A nanobody against an aphid Rad60/SUMO-like domain

The surface that this nanobody covers on a Rad60/SUMO-like domain-containing protein from Aphis gossypii combines a nonpolar patch, where a helix lies beside a strand, with a stretch of loops rich in charged and polar side chains. Every structure and every effect on binding described here comes from computation, and none has been measured.

The target sequence is MTEDKGEDATEYMNLKILGHDNSVTPFKIKKHALLIKCLKTYFKIIGLDRVSVIFSFDGHRIIKTDTPSSLEMKEGDVIEVFLRQIGG

The starting nanobody is QVQLQESGGGLVQAGGSLRLSCAVSGSISNINAIGWYRQAPGKQREFVASIRSAGGTFYRDSVKGRFTISRDNAKNTVYLQMNSLKPEDTAVYYCNADVSVGADGFNSEEYWGQGTQVTVSS

Folding the sequences together gives this model.
């Protein structure tokens, strides 16, 4: 992957999802695209039935309007997956 | 149910300042983030700034250092302090809230205010 393309072509970023099991799943996304679409696809693939999850970047829950740009993400940044527990 | 009411827009000369307010009512304990977006005529709505329930703030590059988002929990109000305004900042500014619906991290609703006009003259 070359980082010398400038800013005018495709604004793709390579990001990673760190699963609750410490697995790493790389993915590409345009910097202005909604993260939640990619994250929903990840959730379906991992098949975590009967479990709620939270996707987090830098300690903040990712919301429906977040993009890599709106979260000020950089190439290679990591999104963490946490299991949501009732009561704690 | 969350209702958002923006205020503080107006006409200001370049280099001037405005403070926008977003008064929030309803079930505010479930709000994940409140943000400001703007839309100029003929353009798509764009992200300006957000403040998260954990206190983190994020900004569009072109407003960093000039705009500051803050929250007053006692008044249930989010502010956008806009300094060093430029004609390019002219737009309708919208407040947005992302609100959890249940325990699932994908279940949330977006609420939008009516917008407030900001016009920056040269």

Residues are numbered sequentially along each chain, without an antibody numbering scheme. At the outset, the binder's CDR3 places F106 against target I36, L39, K40, F43 and F55, while CDR1, CDR2 and part of the framework meet the target between H60 and E72. Each variant is built on the best design so far, the incumbent, and compared with it. Substitutions always refer to the binder.

A33→Y enlarges a CDR1 alanine that rests against target I63. Predicted affinity decreases sharply, and no reliable bound arrangement emerges. The space beside I63 probably accommodates a methyl group much more easily than an aromatic ring.

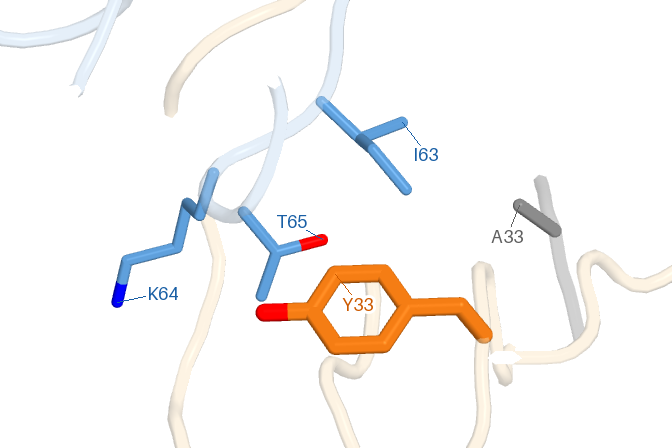
A33→Y near target I63, K64 and T65, with the old side chain in gray, the new one in orange and target residues in blue. In every panel, a dashed line is a polar contact in that particular model; the text follows the consensus of the predictions, so the two can differ.

N96→W replaces an asparagine at the base of CDR3 that only grazes target T65. The substitution is predicted to be roughly neutral and is not kept. The tryptophan packs against target I63 and T65, and the backbone of binder D104 gains a hydrogen bond to target R61. However, binder A33 loses I63, and binder N32 shifts from R61 to I63, so the ring seems to redistribute contacts with little net benefit.

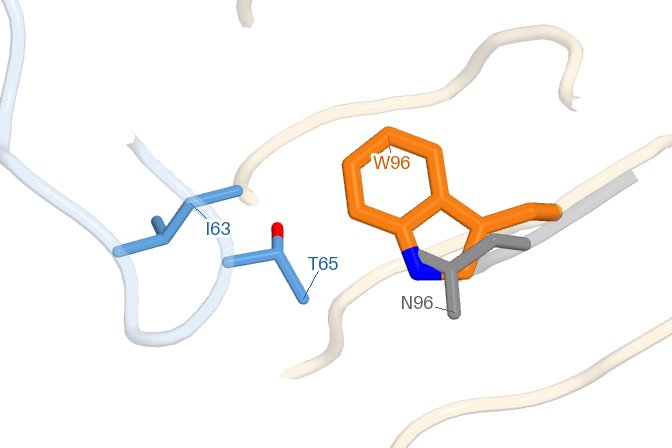
N96→W beside target I63 and T65.

F58→E + S100→E introduces acids in place of a CDR2 ring lying on target H60, L71 and E72 and a CDR3 serine hydrogen-bonded to target R61. Computed binding goes down steeply, leaving no dependable model of the complex. Exchanging nonpolar packing for a negative charge near target E72 is a plausible cause, although the two effects cannot be separated.

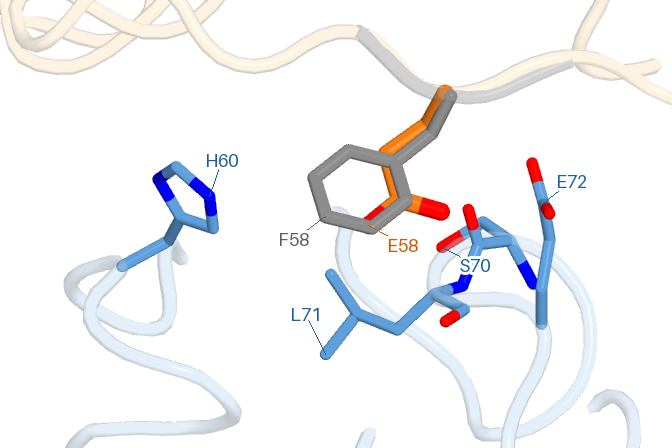
F58→E, superimposed on the earlier design's pose, with target H60, S70, L71 and E72.

G56→S adds a side chain to a CDR2 glycine at the fringe of target H60. The variant is a poorer predicted binder. Serine makes no more contact than glycine did, while binder R52 loses its packing on H60 and the backbone of binder A103 loses its hydrogen bond to target R84. Glycine may permit a loop shape that serine disturbs.

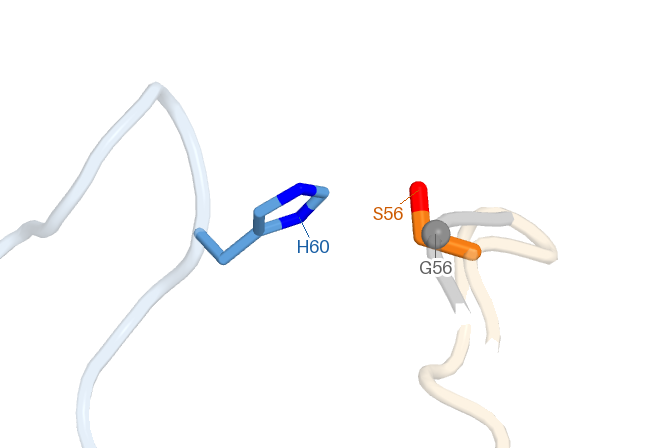
G56→S next to target H60.

S108→W puts a bulky ring on a CDR3 residue whose backbone hydrogen-bonds to target K64. This is predicted to be strongly deleterious, and the nanobody cannot be placed with confidence. Since the backbone lies so close to the target, there may be too little room for tryptophan.

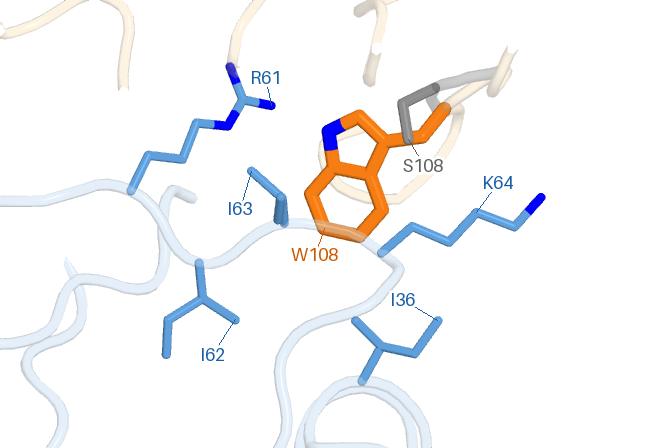
S108→W among target I36, R61, I62, I63 and K64.

T57→R changes a CDR2 threonine that has only marginal contact with target E72. Predicted affinity increases, and the variant becomes the incumbent. The arginine is just as marginal a contact, so the modelled interactions do not explain the gain. Long-range attraction to the acidic E72 is possible, but no salt bridge appears.

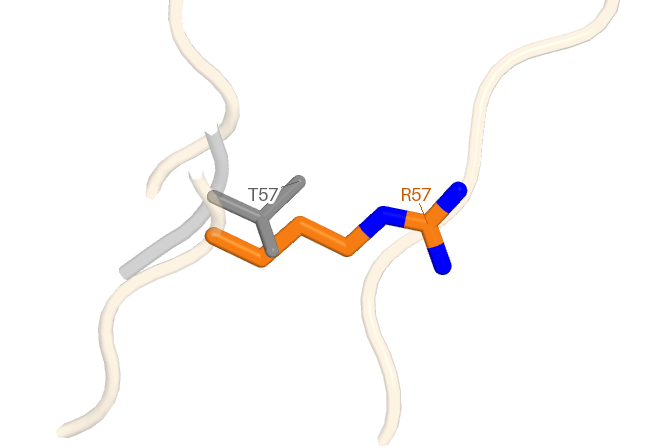
T57→R, with no target residue near enough to be drawn.

N32→L + G105→D alters a CDR1 asparagine that packs against target R61 and a CDR3 glycine whose backbone hydrogen-bonds with that of target V53. The pair is predicted to weaken binding greatly and yields no convincing complex. Leucine removes a polar group beside the arginine, and aspartate may obstruct the close approach of the backbones; either could be responsible.

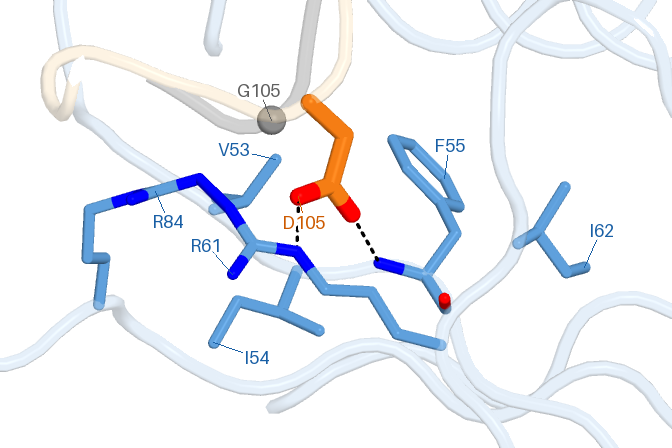
G105→D with target V53, I54, F55, R61, I62 and R84.

F58→I + S108→T places β-branched residues at the ring covering target H60, L71 and E72 and at the serine bonded through its backbone to target K64. The result is a far poorer predicted binder with no settled position on the target. Isoleucine is nonpolar but lacks the flat face of phenylalanine, while threonine may crowd the backbone contact. Their shares of the loss are unknown.

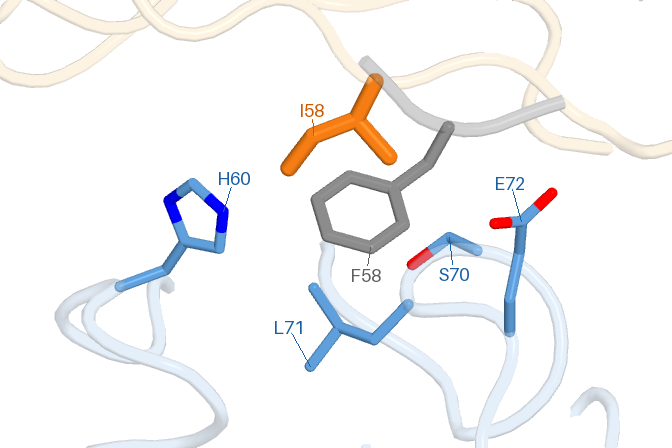
F58→I against target H60, S70, L71 and E72.

S100→D + G102→Y changes two CDR3 residues, the serine hydrogen-bonded to target R61 and a glycine without any lasting target contact. Computed binding goes up, and both substitutions join R57 in the new incumbent. D100 packs on target R61 and forms salt bridges with R61 and R84, Y102 lies against R84, and binder framework residue W112 now reaches target T65. A carboxylate complements the arginines' charge, and an aromatic ring can shield an arginine side chain, though this variant alone cannot apportion the credit.

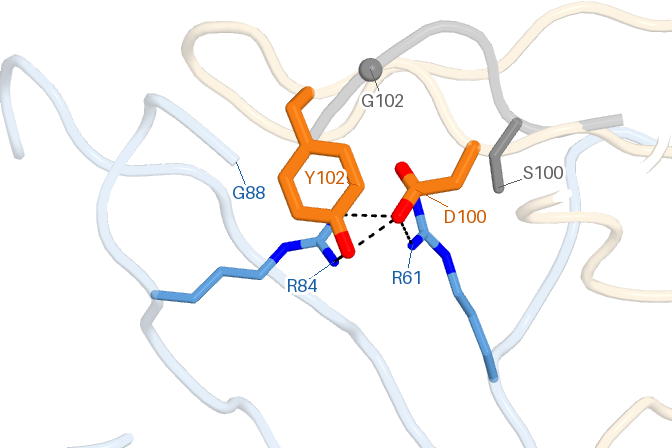
S100→D + G102→Y with target R61, R84 and G88.

D100→S restores the original serine in place of the aspartate that bridges target R61 and R84, while retaining Y102. Predicted affinity decreases. A hydrogen bond to R61 replaces the salt bridges, and binder Y102 no longer packs on R84. The aspartate therefore makes its own contribution in this background, perhaps partly by holding R84 where the tyrosine can meet it.

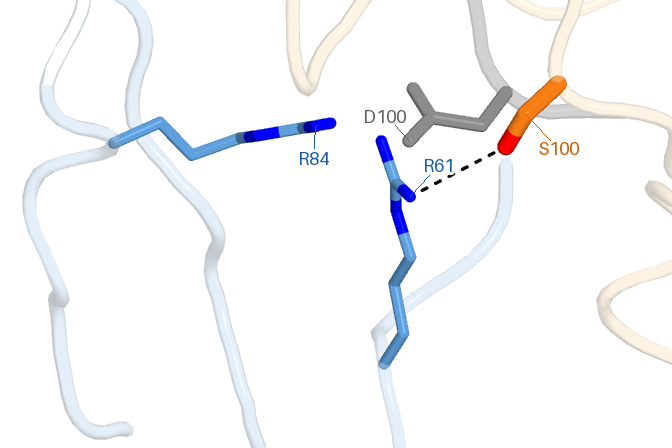
D100→S beside target R61 and R84.

F58→Y adds a hydroxyl to the ring that sits on target H60, L71 and E72. Even this conservative substitution is predicted to be severely deleterious. Tyrosine keeps the packing and adds hydrogen bonds to target D58 and H60, while binder W112 loses target T65. These contacts scarcely account for so large a decline. The hydroxyl may be costly to bury or may nudge the binder out of position.

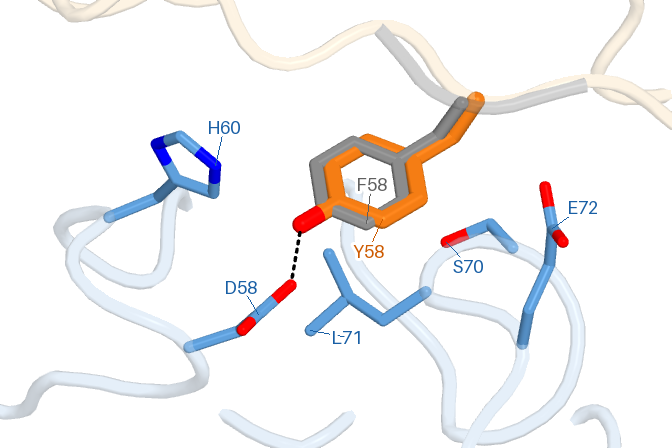
F58→Y with target D58, H60, S70, L71 and E72.

A54→E + G105→D replaces a CDR2 alanine that skims target G59 and H60, together with the glycine whose backbone, in this incumbent, hydrogen-bonds to target V51, S52 and V53. Computed binding goes down. E54 packs on target H60 and bonds to the backbone of R61, and binder N107 gains a hydrogen bond to target S52. D105, however, gives up the glycine's backbone bonds and lies against target F43. Loss of that backbone pairing is a likely cost, although G105→D is not tested alone.

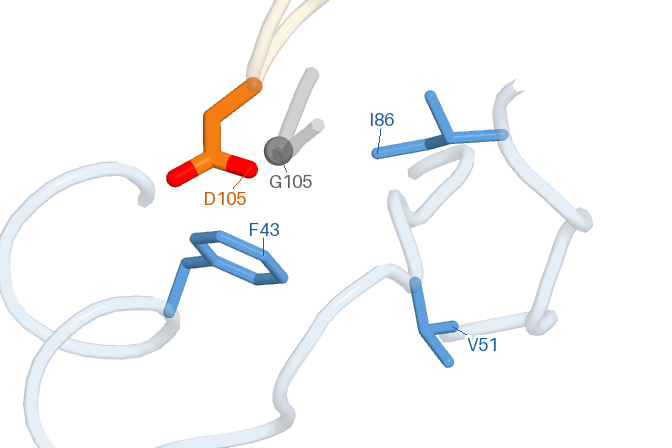
G105→D near target F43, V51 and I86.

D100→W substitutes a large, uncharged ring for the aspartate paired with target R61 and R84. The variant is a much poorer predicted binder. Tryptophan still packs on R61, but the salt bridges disappear, as do the contacts of binder Y102 with target R84 and binder W112 with target T65. Taken with the serine result, this suggests that charge matters here and that bulk cannot replace it.

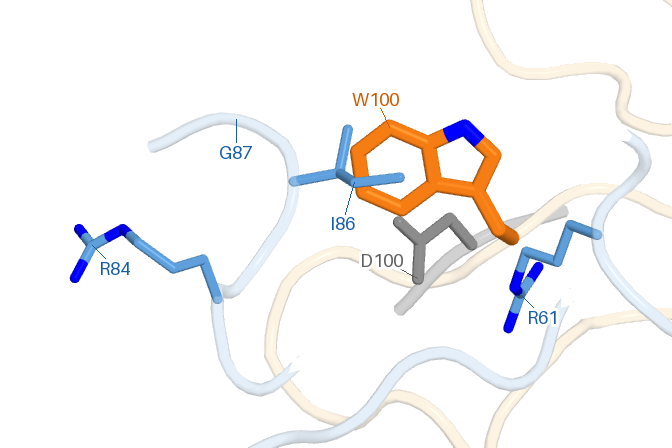
D100→W with target R61, R84, I86 and G87.

Y59→R + Y102→E exchanges two tyrosines, one in CDR2 with a backbone hydrogen bond to target E72 and one in CDR3 resting on target R84. Predicted affinity decreases substantially. R59 preserves the backbone bond, but E102 hardly reaches R84, and binder W112 loses target T65. Neither new charge forms a salt bridge despite an opposite charge nearby. The lost ring packing on R84 may matter, but the change at position 59 could also contribute.

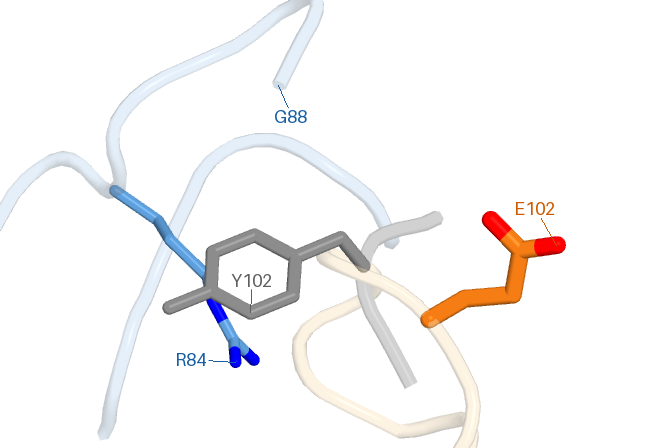
Y102→E near target R84 and G88.

R52→N + G56→W modifies the CDR2 glycine near target H60 and an arginine that packs on H60, hydrogen-bonds to the backbone of target R61 and forms a salt bridge with target D66. The combination is predicted to weaken binding drastically, and no credible binding mode remains. Asparagine has neither the reach nor the charge of arginine, and tryptophan occupies a position where even serine is unfavorable, so both are plausible liabilities.

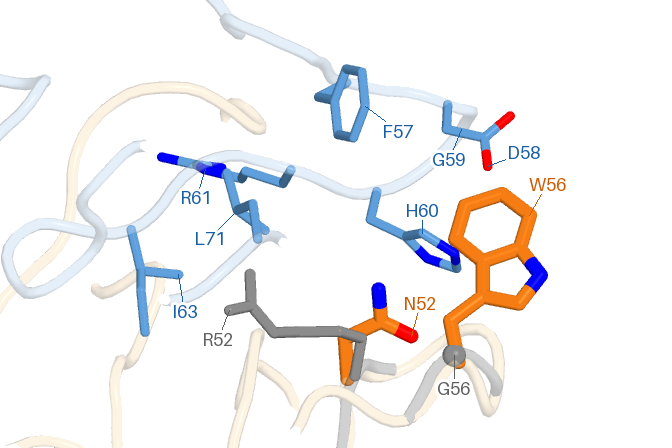
R52→N + G56→W, overlaid on the earlier design's pose, with target residues including G59, H60, R61 and I63.

F58→V shrinks the side chain that spans target H60, L71 and E72. Computed binding goes down by a wide margin, and the model finds no trustworthy placement. Together with the tyrosine result, this implies that neither hydrophobicity nor aromaticity is sufficient, and that the site favors the particular size and nonpolar ring of phenylalanine.

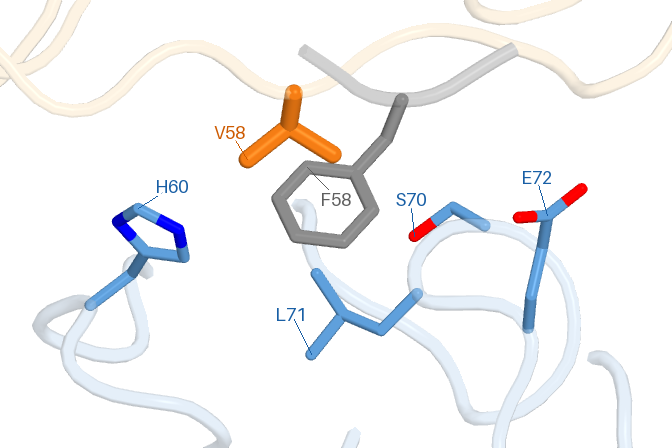
F58→V facing target H60, S70, L71 and E72.

S108→D puts an acid on the residue whose backbone bonds to target K64. The substitution is predicted to be deleterious. Aspartate keeps that bond, packs on K64 and forms a salt bridge with target R61, and binder R52 gains packing on target I63. Meanwhile binder Y102 and W112 lose target R84 and T65, respectively. The new acid may compete with binder D100 for R61 or shift CDR3, offsetting its local gains.

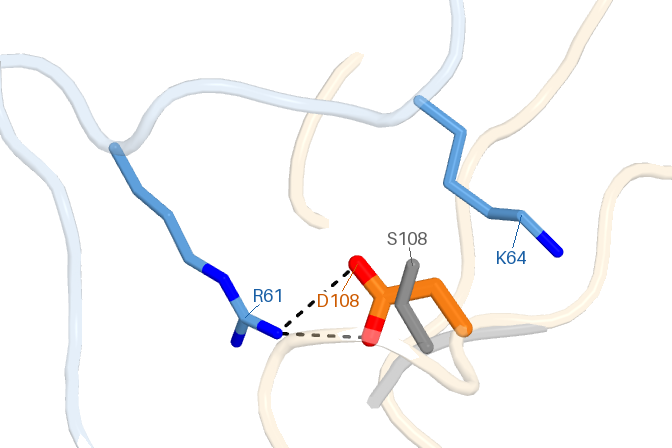
S108→D with target R61 and K64.

R52→M + F58→H replaces both the arginine that engages target H60, R61 and D66 and the ring on target H60, L71 and E72. Predicted affinity decreases markedly, with the bound orientation left uncertain. Methionine cannot make the salt bridge, and histidine is smaller and more polar than phenylalanine. Either change could explain the result.

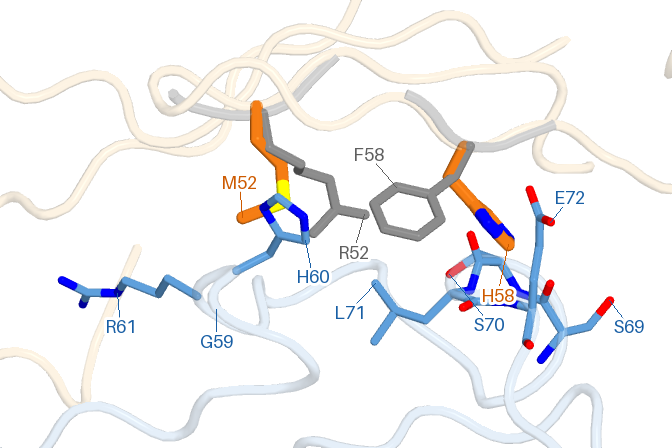
R52→M + F58→H, superimposed on the earlier design's pose, with target residues including H60, R61, L71 and E72.

D98→S + S108→G trims two CDR3 residues, an aspartate packed against target I63 and the serine whose backbone bonds to target K64. The pair is predicted to weaken binding. Both contacts survive, so they offer no explanation; greater flexibility in CDR3 is one possibility.

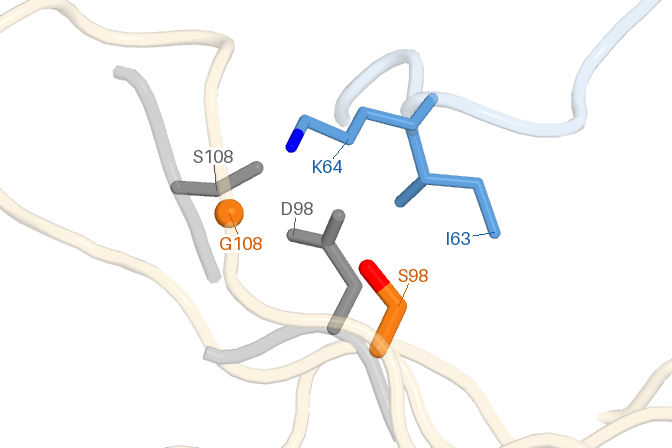
D98→S + S108→G beside target I63 and K64.

The best design overall carries T57→R + S100→D + G102→Y. It is a far better predicted binder than the starting nanobody, although its modelled interface carries only moderate confidence.

Its sequence is QVQLQESGGGLVQAGGSLRLSCAVSGSISNINAIGWYRQAPGKQREFVASIRSAGGRFYRDSVKGRFTISRDNAKNTVYLQMNSLKPEDTAVYYCNADVDVYADGFNSEEYWGQGTQVTVSS

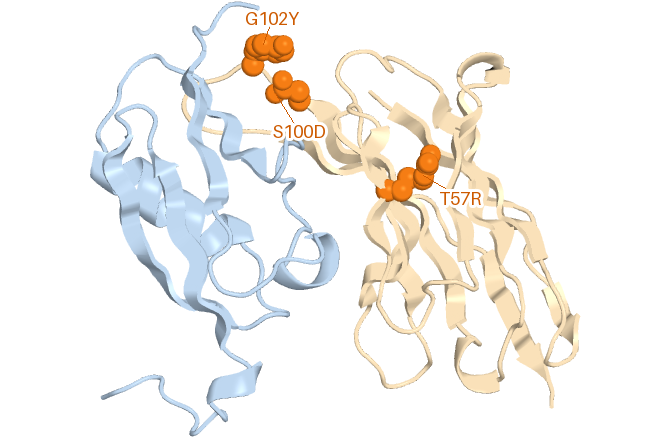
The whole final complex, with the target in pale blue, the binder in pale orange and the side chains that differ from the start as orange spheres.

Against this target, the predictions favor phenylalanine at binder position 58, over target H60 and L71, and a short acid at position 100, paired with target R61 and R84. Tyrosine at 102 accompanies that acid, though its separate contribution is unresolved, and arginine at 57 helps without an evident contact. Binder R52, paired with target D66, and G105, lying along the target backbone at V51 to V53, appear worth keeping, but both are changed only alongside other residues. Binder F106 covers the nonpolar patch around target I36, L39, F43 and F55 and is never varied, so its importance is inferred from the structure alone.

The predictions also favor keeping the binder's small residues, with alanine at 33, glycine at 56 and serine at 108. They argue against bulky rings at 33, 100 and 108 and against both a smaller side chain and an added hydroxyl at 58. New hydrogen bonds and salt bridges are not enough in themselves, since several variants gain them, lose existing contacts and end as poorer predicted binders.